The target is a DUF1508 domain-containing protein from Sediminicola.

Target sequence: MIEIKKYNENVYRFRVTASTGHAILESIDFSNMEDIKNSVTELQASLNERKVFERRTDHSGKFIFQLKNKDGQLIGSSLPYSSEAGMENGIKNLKTYFDTISMFPEL

Starting antibody Fv, numbered sequentially along each chain: VH: DVQLQESGPSLVKPSQTLSLTCSVTGDSITSRAWSWIRKFPGNRLEYMGYVSSDGYTNYNPSLKSRISITRDTSKNQYYLDLNSVTTEDTATYYCANQRGEYWGQGTLVTVSA VL: DIVLTQSPATLSVTPGNSVSLSCRASQSVYRGLHWYQQKSHESPRLLIKAARFLESGIPSRFSGSGSGTDFTLSINSVETEDFGMYFCQQRFINPFTFGGGTKLEIK

The predicted pose of the binder on its target:
């Protein structure tokens, strides 16, 4: 599911969480709710494209993916995975989630 | 290349169940979400619902009591069942992937006594 | 349900001229709007995803713009193959409603 959180004045993020409650994706900072919803509706249309996922390792050697929009801008990052297979399963789960229709809670 | 083809009866009597099949080639039906859309006389399109890659369904609330979308992964087919039809269900029925990238040719179903 | 109002209902154009088609939503759908073309005796064809992203294989004379409630499909230098029906669809809230369509016809 998608959660939207306000952290302080003009700082909002969205998270995509698994049914187990752990985060799959944490977004960058957005200044308002409208920008989050515009970004998420655009992502829904583009997640089948290879180039929107950038696979990386963090400084401790853990696997992460970064999600970019079609303009190449960073939208969010995964939490670290201990294996490449775990990271790839996280990408698959994110794609499956965004194929669902009911996505946007209000604050 | 992904291709979809609708099949089923062209004439259904009121109060019966309308049952259609979508045959998918070029991809596994477990790799995508798949939907049904219908076009009424007068060019009005209605989104009916979908079945997800994981097998979950989501339906247009106006149809929720009458609609069922199912699939058979061994045949690479998915299905529409619409119960208790009336003449108002007369339409061209399309199968499509949920993202709208691939559509079948459409099949006209007439509901008439 | 979100109502999409397309205007004009019919648009007559001489090939070579440019046109714009309007879609207005009864509430904000952010960027969750697709455009389709449907010619006589054919199935719908996806043109534009998420208000602005051109679908693979669609000619570059097609473009889309807008967010929120007001959306535009533009066709630069209309070709004879472009005549037919055009529909918008919102993909923000189930049911994913369609507009009533605009018929593009030869002047």

None of these binders has been made or tested, and all structures and binding effects are computed predictions.

With VL G32D, the binder is predicted to grip the target far more loosely than the reference, which is the starting Fv. Gly32 in CDR-L1 only grazes target Thr41, and with Asp in its place the model finds no convincing binding arrangement. Glycine may let the loop lie against the target helix in a space too small for a carboxylate.

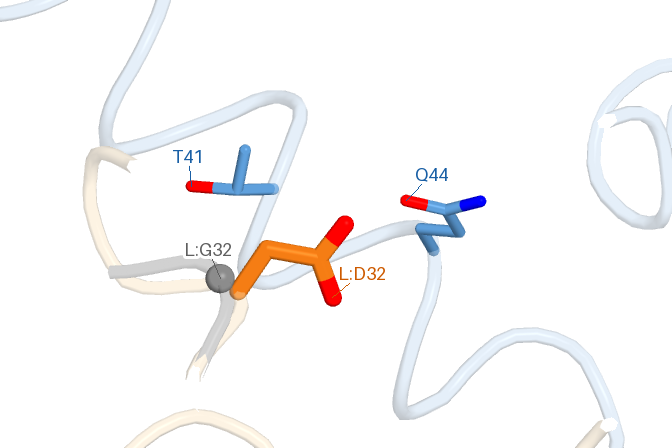
VL G32D laid onto the reference pose near target Thr41 and Gln44, with the old side chain gray, the new one orange and target residues blue. Throughout, dashed lines are the polar contacts of just the one model drawn; the text goes by what most predictions agree on, which may be fewer bonds.

VL G32V may leave the binder far less potent, according to the prediction. The glancing contact with target Thr41 gives way to a complex that cannot be placed reliably. Valine is uncharged, so the likelier problem shared with Asp is bulk, or the loss of a backbone shape that glycine allows.

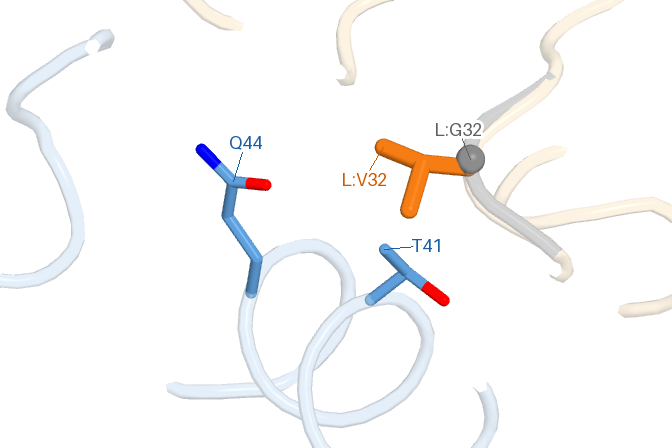
VL G32V laid onto the reference pose beside target Thr41 and Gln44.

The complex bearing VH R99K + VL R31Y is predicted to be far looser. In the reference, Arg99 in CDR-H3 hydrogen-bonds to the backbone of target Gln44 and Ala45, rests on Asn48 and forms a salt bridge with Asp99. Arg31 in CDR-L1 lies against target Asn38 and Glu42, pairs with the Glu42 charge and bonds to Thr41 through its backbone. The variant has no dependable pose, and either edit could be responsible.

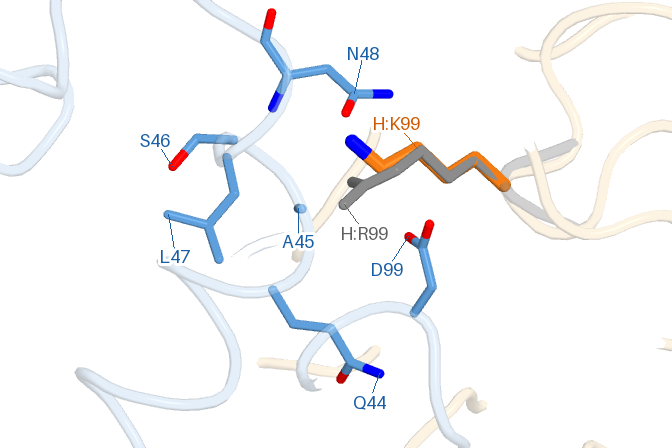
VH R99K laid onto the reference pose, with target Gln44 through Asn48 and Asp99.

The VH R32K variant is expected to bind about as well as the reference, and is not kept. Arg32 in CDR-H1 just brushes target Asn48, while Lys makes no lasting contact. Exchanging one long cation for another probably matters little when neither is well engaged.

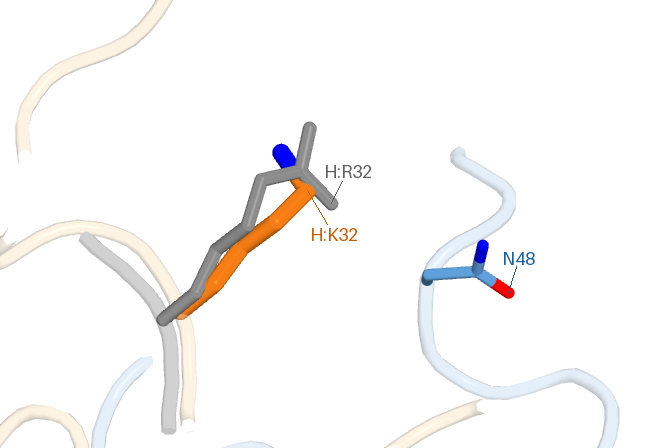
VH R32K near target Asn48.

The predicted effect of VH R99S + VL R91N is strongly detrimental. Serine is probably too short to reach the target Gln44 backbone and Asp99 as VH Arg99 does, while VL Arg91 in CDR-L3 has only a faint contact with Gln44 to lose. No reliable complex emerges, so the edits cannot be judged separately.

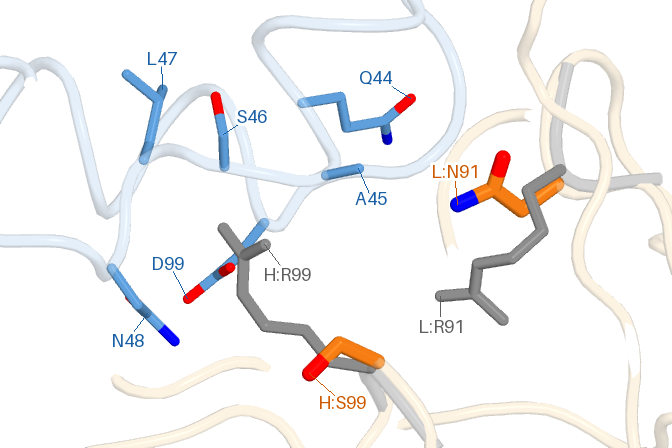
VH R99S + VL R91N laid onto the reference pose, with target Gln44 through Asn48 and Asp99.

Once VL G32E + K49Y is made, the modelled grip is far looser. Framework residue Lys49 forms a salt bridge with target Glu49, though it also sits near the like charge of target Lys70. The variant cannot be positioned with confidence. Glu32 next to target Thr41 could explain this, given the Asp and Val results, so little is learned about Tyr49.

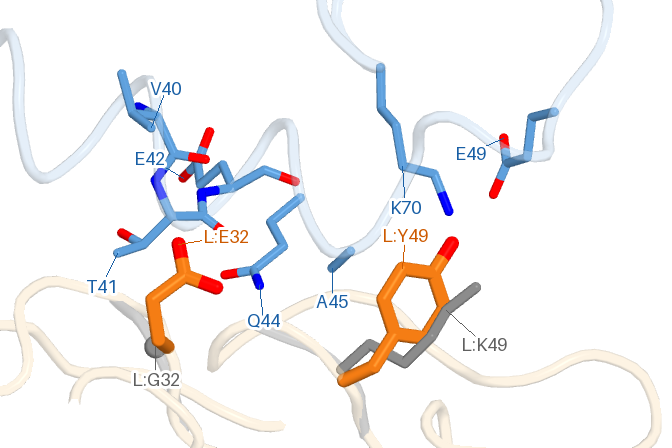
VL G32E + K49Y laid onto the reference pose, with target residues including Thr41, Glu49 and Lys70.

VL F92N may make the binder less potent in the model. Phe92 in CDR-L3 sits against target Thr41 and Phe104, whereas Asn only skims these and Ser102 and Met103. Elsewhere, VL Tyr30 gains a hydrogen bond to target Lys37 and VL Lys49 settles against Ala45. These gains apparently do not repay the loss of a broad nonpolar ring.

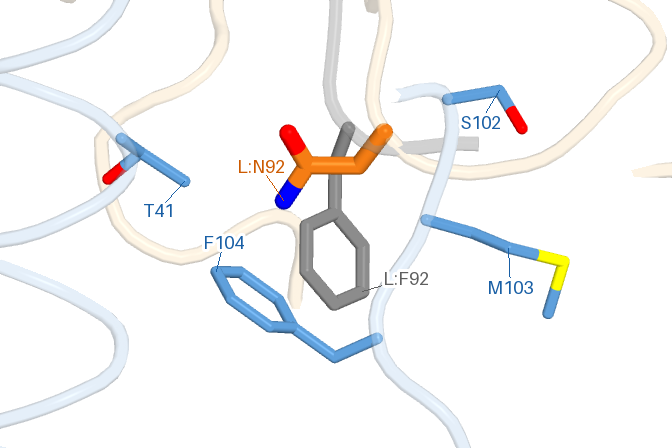
VL F92N with target Thr41, Ser102, Met103 and Phe104.

The computed complex with VL K49R + R52Q is far looser, with no trustworthy pose. Arg49 keeps the charge that paired with target Glu49, but Gln52 cannot reproduce the salt bridges from Arg52 in CDR-L2 to target Glu42 and Asp71. Losing those is a plausible cause, although the bulkier Arg49 may contribute.

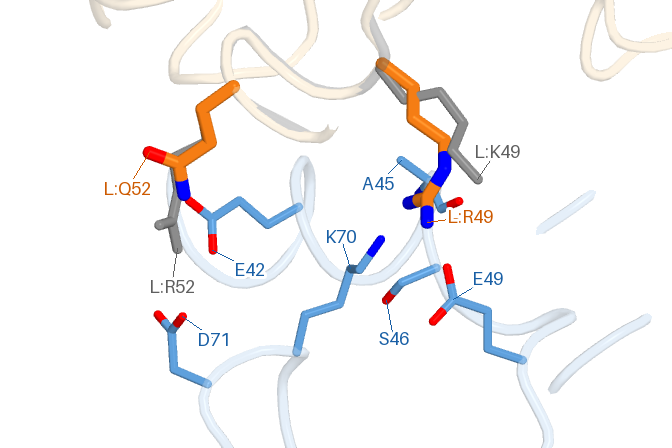
VL K49R + R52Q laid onto the reference pose, with target residues including Glu42, Glu49 and Asp71.

The VL N94Y variant is predicted to bind better, and it becomes the reference. Neither Asn nor Tyr at this CDR-L3 position holds a consistent contact with the target here, so the contacts do not explain the gain.

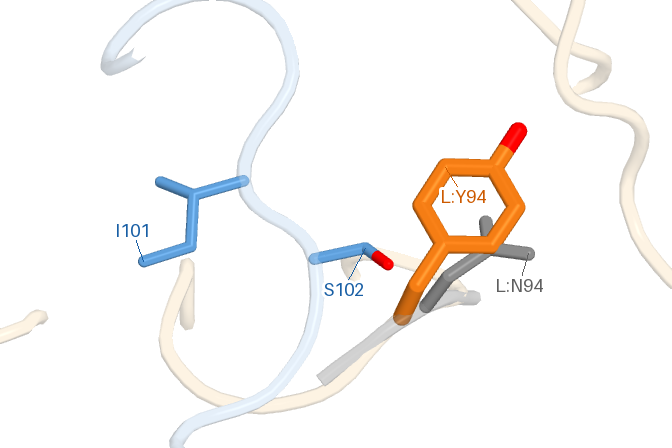
VL N94Y near target Ile101 and Ser102.

The computed effect of VH N58F is neutral, and the reference is unchanged. Asn58 in CDR-H2 lightly touches target Ser102, and Phe finds no regular partner. This position seems too peripheral for a ring to add useful packing.

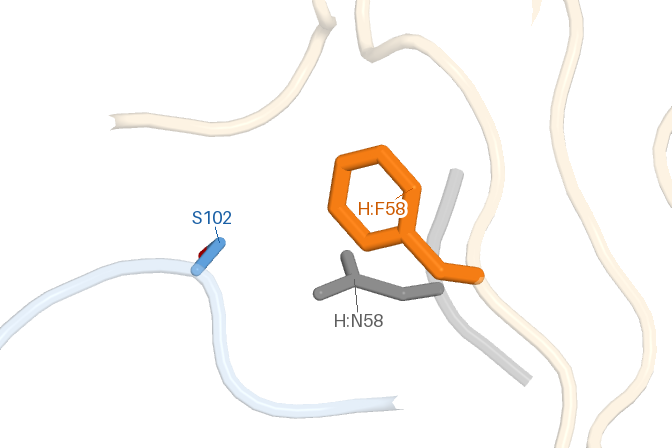
VH N58F near target Ser102.

With VL R31H, the binder is expected to hold the target more loosely. His keeps the packing against target Asn38 and Glu42 and the backbone bond to Thr41, and even adds a hydrogen bond to Asn38. It loses the salt bridge to Glu42, however. Histidine is shorter and mostly neutral, which suggests that this site values a long, positively charged side chain.

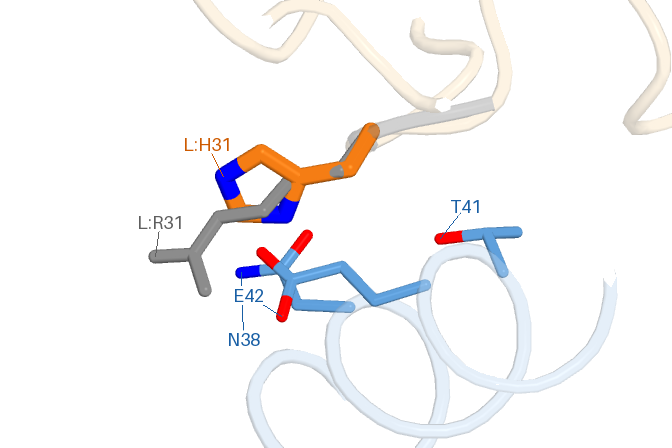
VL R31H with target Asn38, Thr41 and Glu42.

VH R99Q + VL F96V may make the binder more potent, by prediction, and both edits enter the reference. VH Gln99 retains the hydrogen bond to the target Gln44 backbone while giving up the salt bridge to Asp99. In CDR-L3, Val96 nestles against target Ile101, which Phe only grazed. The salt bridge between VL Lys49 and target Glu49 also disappears. Better nonpolar fit may outweigh the lost charge pairs, but neither edit is tested alone. Evidently VH position 99 need not be charged in this combination.

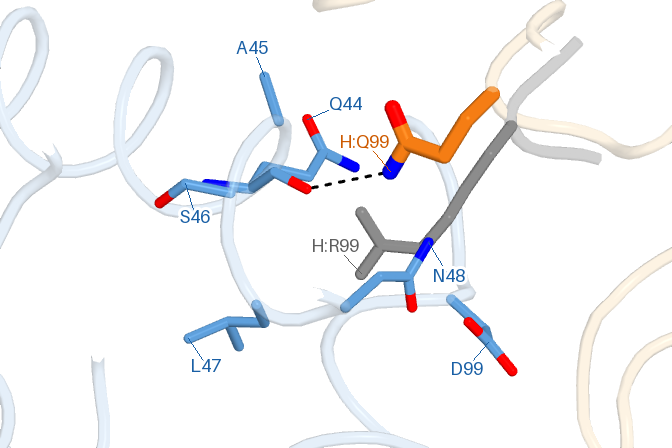
VH R99Q with target Gln44 through Asn48 and Asp99.

The complex bearing VL Y30L is predicted to be far looser. Tyr30 in CDR-L1 lies across Glu34, Lys37 and Asn38 on the target helix, and with Leu the binding arrangement becomes uncertain. A flat ring with a polar tip probably covers these polar side chains better than a branched hydrocarbon can.

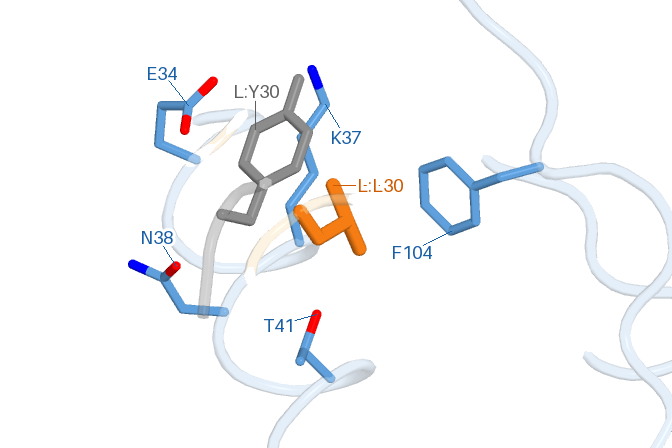
VL Y30L with target Glu34, Lys37, Asn38, Thr41 and Phe104.

The VH R32L + VL Y30V variant binds far worse in the prediction and yields no credible pose. VH Arg32 has only marginal contacts with target Asn48 and Asp99, while VL Tyr30 covers Glu34, Lys37 and Asn38. The tyrosine looks the costlier loss, though this pair cannot establish that.

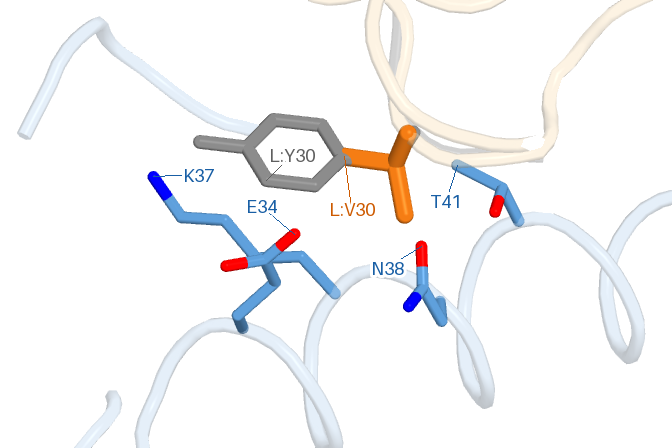
VL Y30V laid onto the reference pose, with target Glu34, Lys37, Asn38 and Thr41.

The predicted effect of VL Y30V alone is strongly detrimental. Again the ring lying on target Glu34, Lys37 and Asn38 is removed and no settled complex forms. This edit is enough to account for the preceding result, leaving the effect of VH Leu32 unknown. As with Leu30, hydrophobicity alone seems a poor substitute for tyrosine's size and shape.

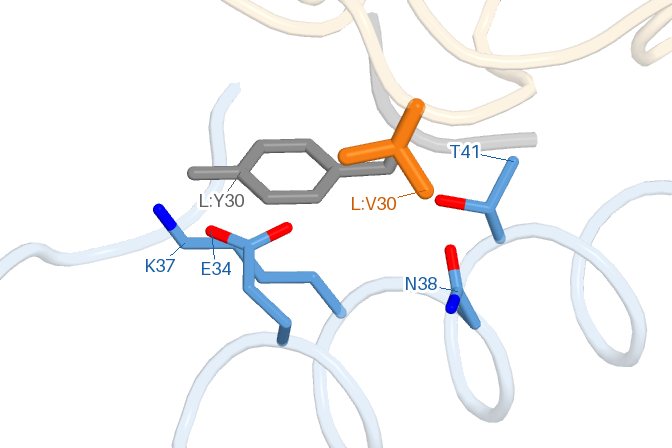
VL Y30V with target Glu34, Lys37, Asn38 and Thr41.

Once VL F92L is made, the modelled grip is looser. Leu still rests on target Thr41 and Phe104, but VH Ala33 loses its packing against target Asp99. Together with the Asn result, this suggests that the full aromatic ring fills the site best and may help seat the rest of the Fv.

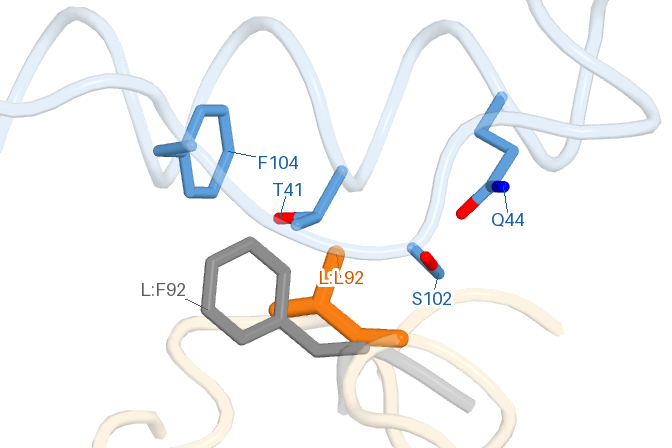
VL F92L with target Thr41, Gln44, Ser102 and Phe104.

VH R32Q is predicted to make the binder more potent, and it joins the reference. Where Arg only brushed target Asn48 and Asp99, Gln forms a hydrogen bond to Asn48. VH Ser53 also gains a hydrogen bond to target Thr96 and a backbone bond to Asp99, and VH Gln99 comes to rest on Ala45. Since Lys brought no benefit earlier, a shorter neutral amide may suit Asn48 better than a long cation and let the neighboring loops close in.

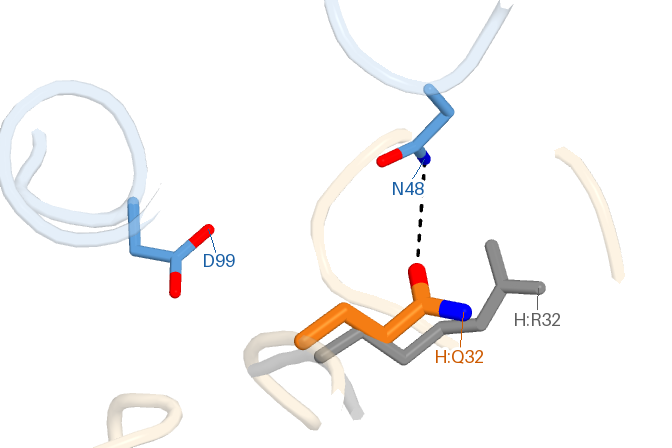
VH R32Q with target Asn48 and Asp99.

The complex with VL L54V is likely no different from the reference in computed tightness, and the edit is not retained. Leu54 in CDR-L2 just reaches target Lys70 and Val makes no persistent contact, so that light touch seems dispensable.

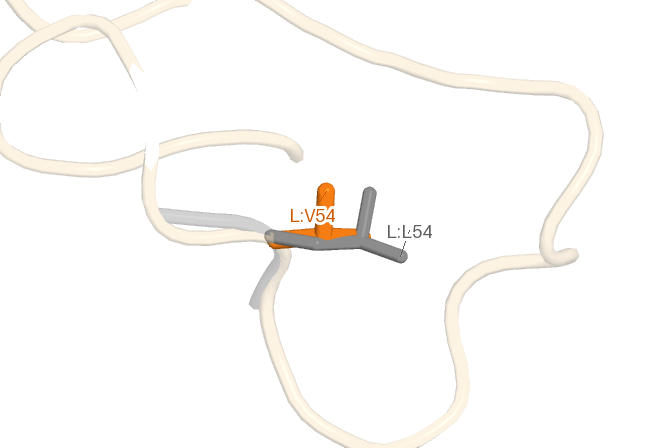
VL L54V, with no target residue close enough to be drawn.

The best design carries VH R32Q + R99Q and VL N94Y + F96V. It is predicted to bind far better than the starting Fv, with moderate confidence in the modelled interface.

Its sequence is: VH: DVQLQESGPSLVKPSQTLSLTCSVTGDSITSQAWSWIRKFPGNRLEYMGYVSSDGYTNYNPSLKSRISITRDTSKNQYYLDLNSVTTEDTATYYCANQQGEYWGQGTLVTVSA VL: DIVLTQSPATLSVTPGNSVSLSCRASQSVYRGLHWYQQKSHESPRLLIKAARFLESGIPSRFSGSGSGTDFTLSINSVETEDFGMYFCQQRFIYPVTFGGGTKLEIK

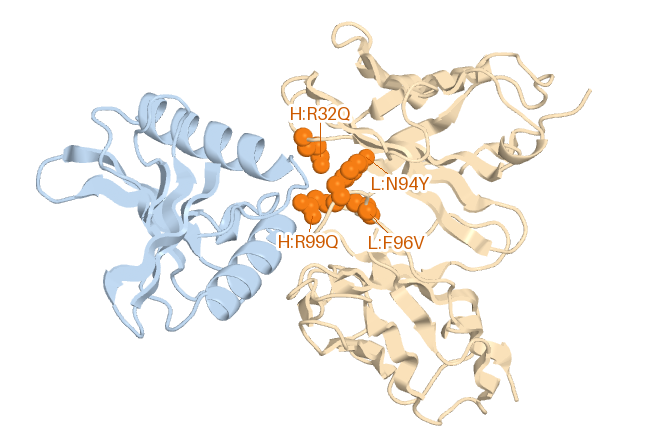
The whole final complex, with the target pale blue, the binder pale orange and side chains that differ from the start as orange spheres.

Along the target helix from Glu34 to Ser46, the predictions favor aromatic cover and well-placed positive charge. VL Tyr30 lies over target Glu34, Lys37 and Asn38, and VL Phe92 spans Thr41 and Phe104. VL Arg31 pairs with target Glu42, and VL Arg52 with both Glu42 and Asp71, although Arg52 is only changed alongside another residue. VL position 32, close to target Thr41, is best left as glycine.

Around target Gln44, Ala45 and Asn48, the predictions favor neutral amides. VH Gln32 bonds to Asn48 and VH Gln99 to the Gln44 backbone, with VH Ser53 supplying hydrogen bonds to target Thr96 and Asp99. Target Ile101 appears to want nonpolar surface: in the best design VL Val96, VL Tyr94 and VH Tyr50 all lie against it. The support for VH Gln99 and VL Val96 applies to them as a pair.

The predictions argue against adding a side chain at VL 32, replacing the rings at VL 30 or 92 with smaller residues, or removing the charge at VL 31. The edits tried at VH 58 and VL 54 offer little. Not every salt bridge needs preserving, since the best design does without the original ones to target Glu49 and Asp99 while keeping those to Glu42 and Asp71.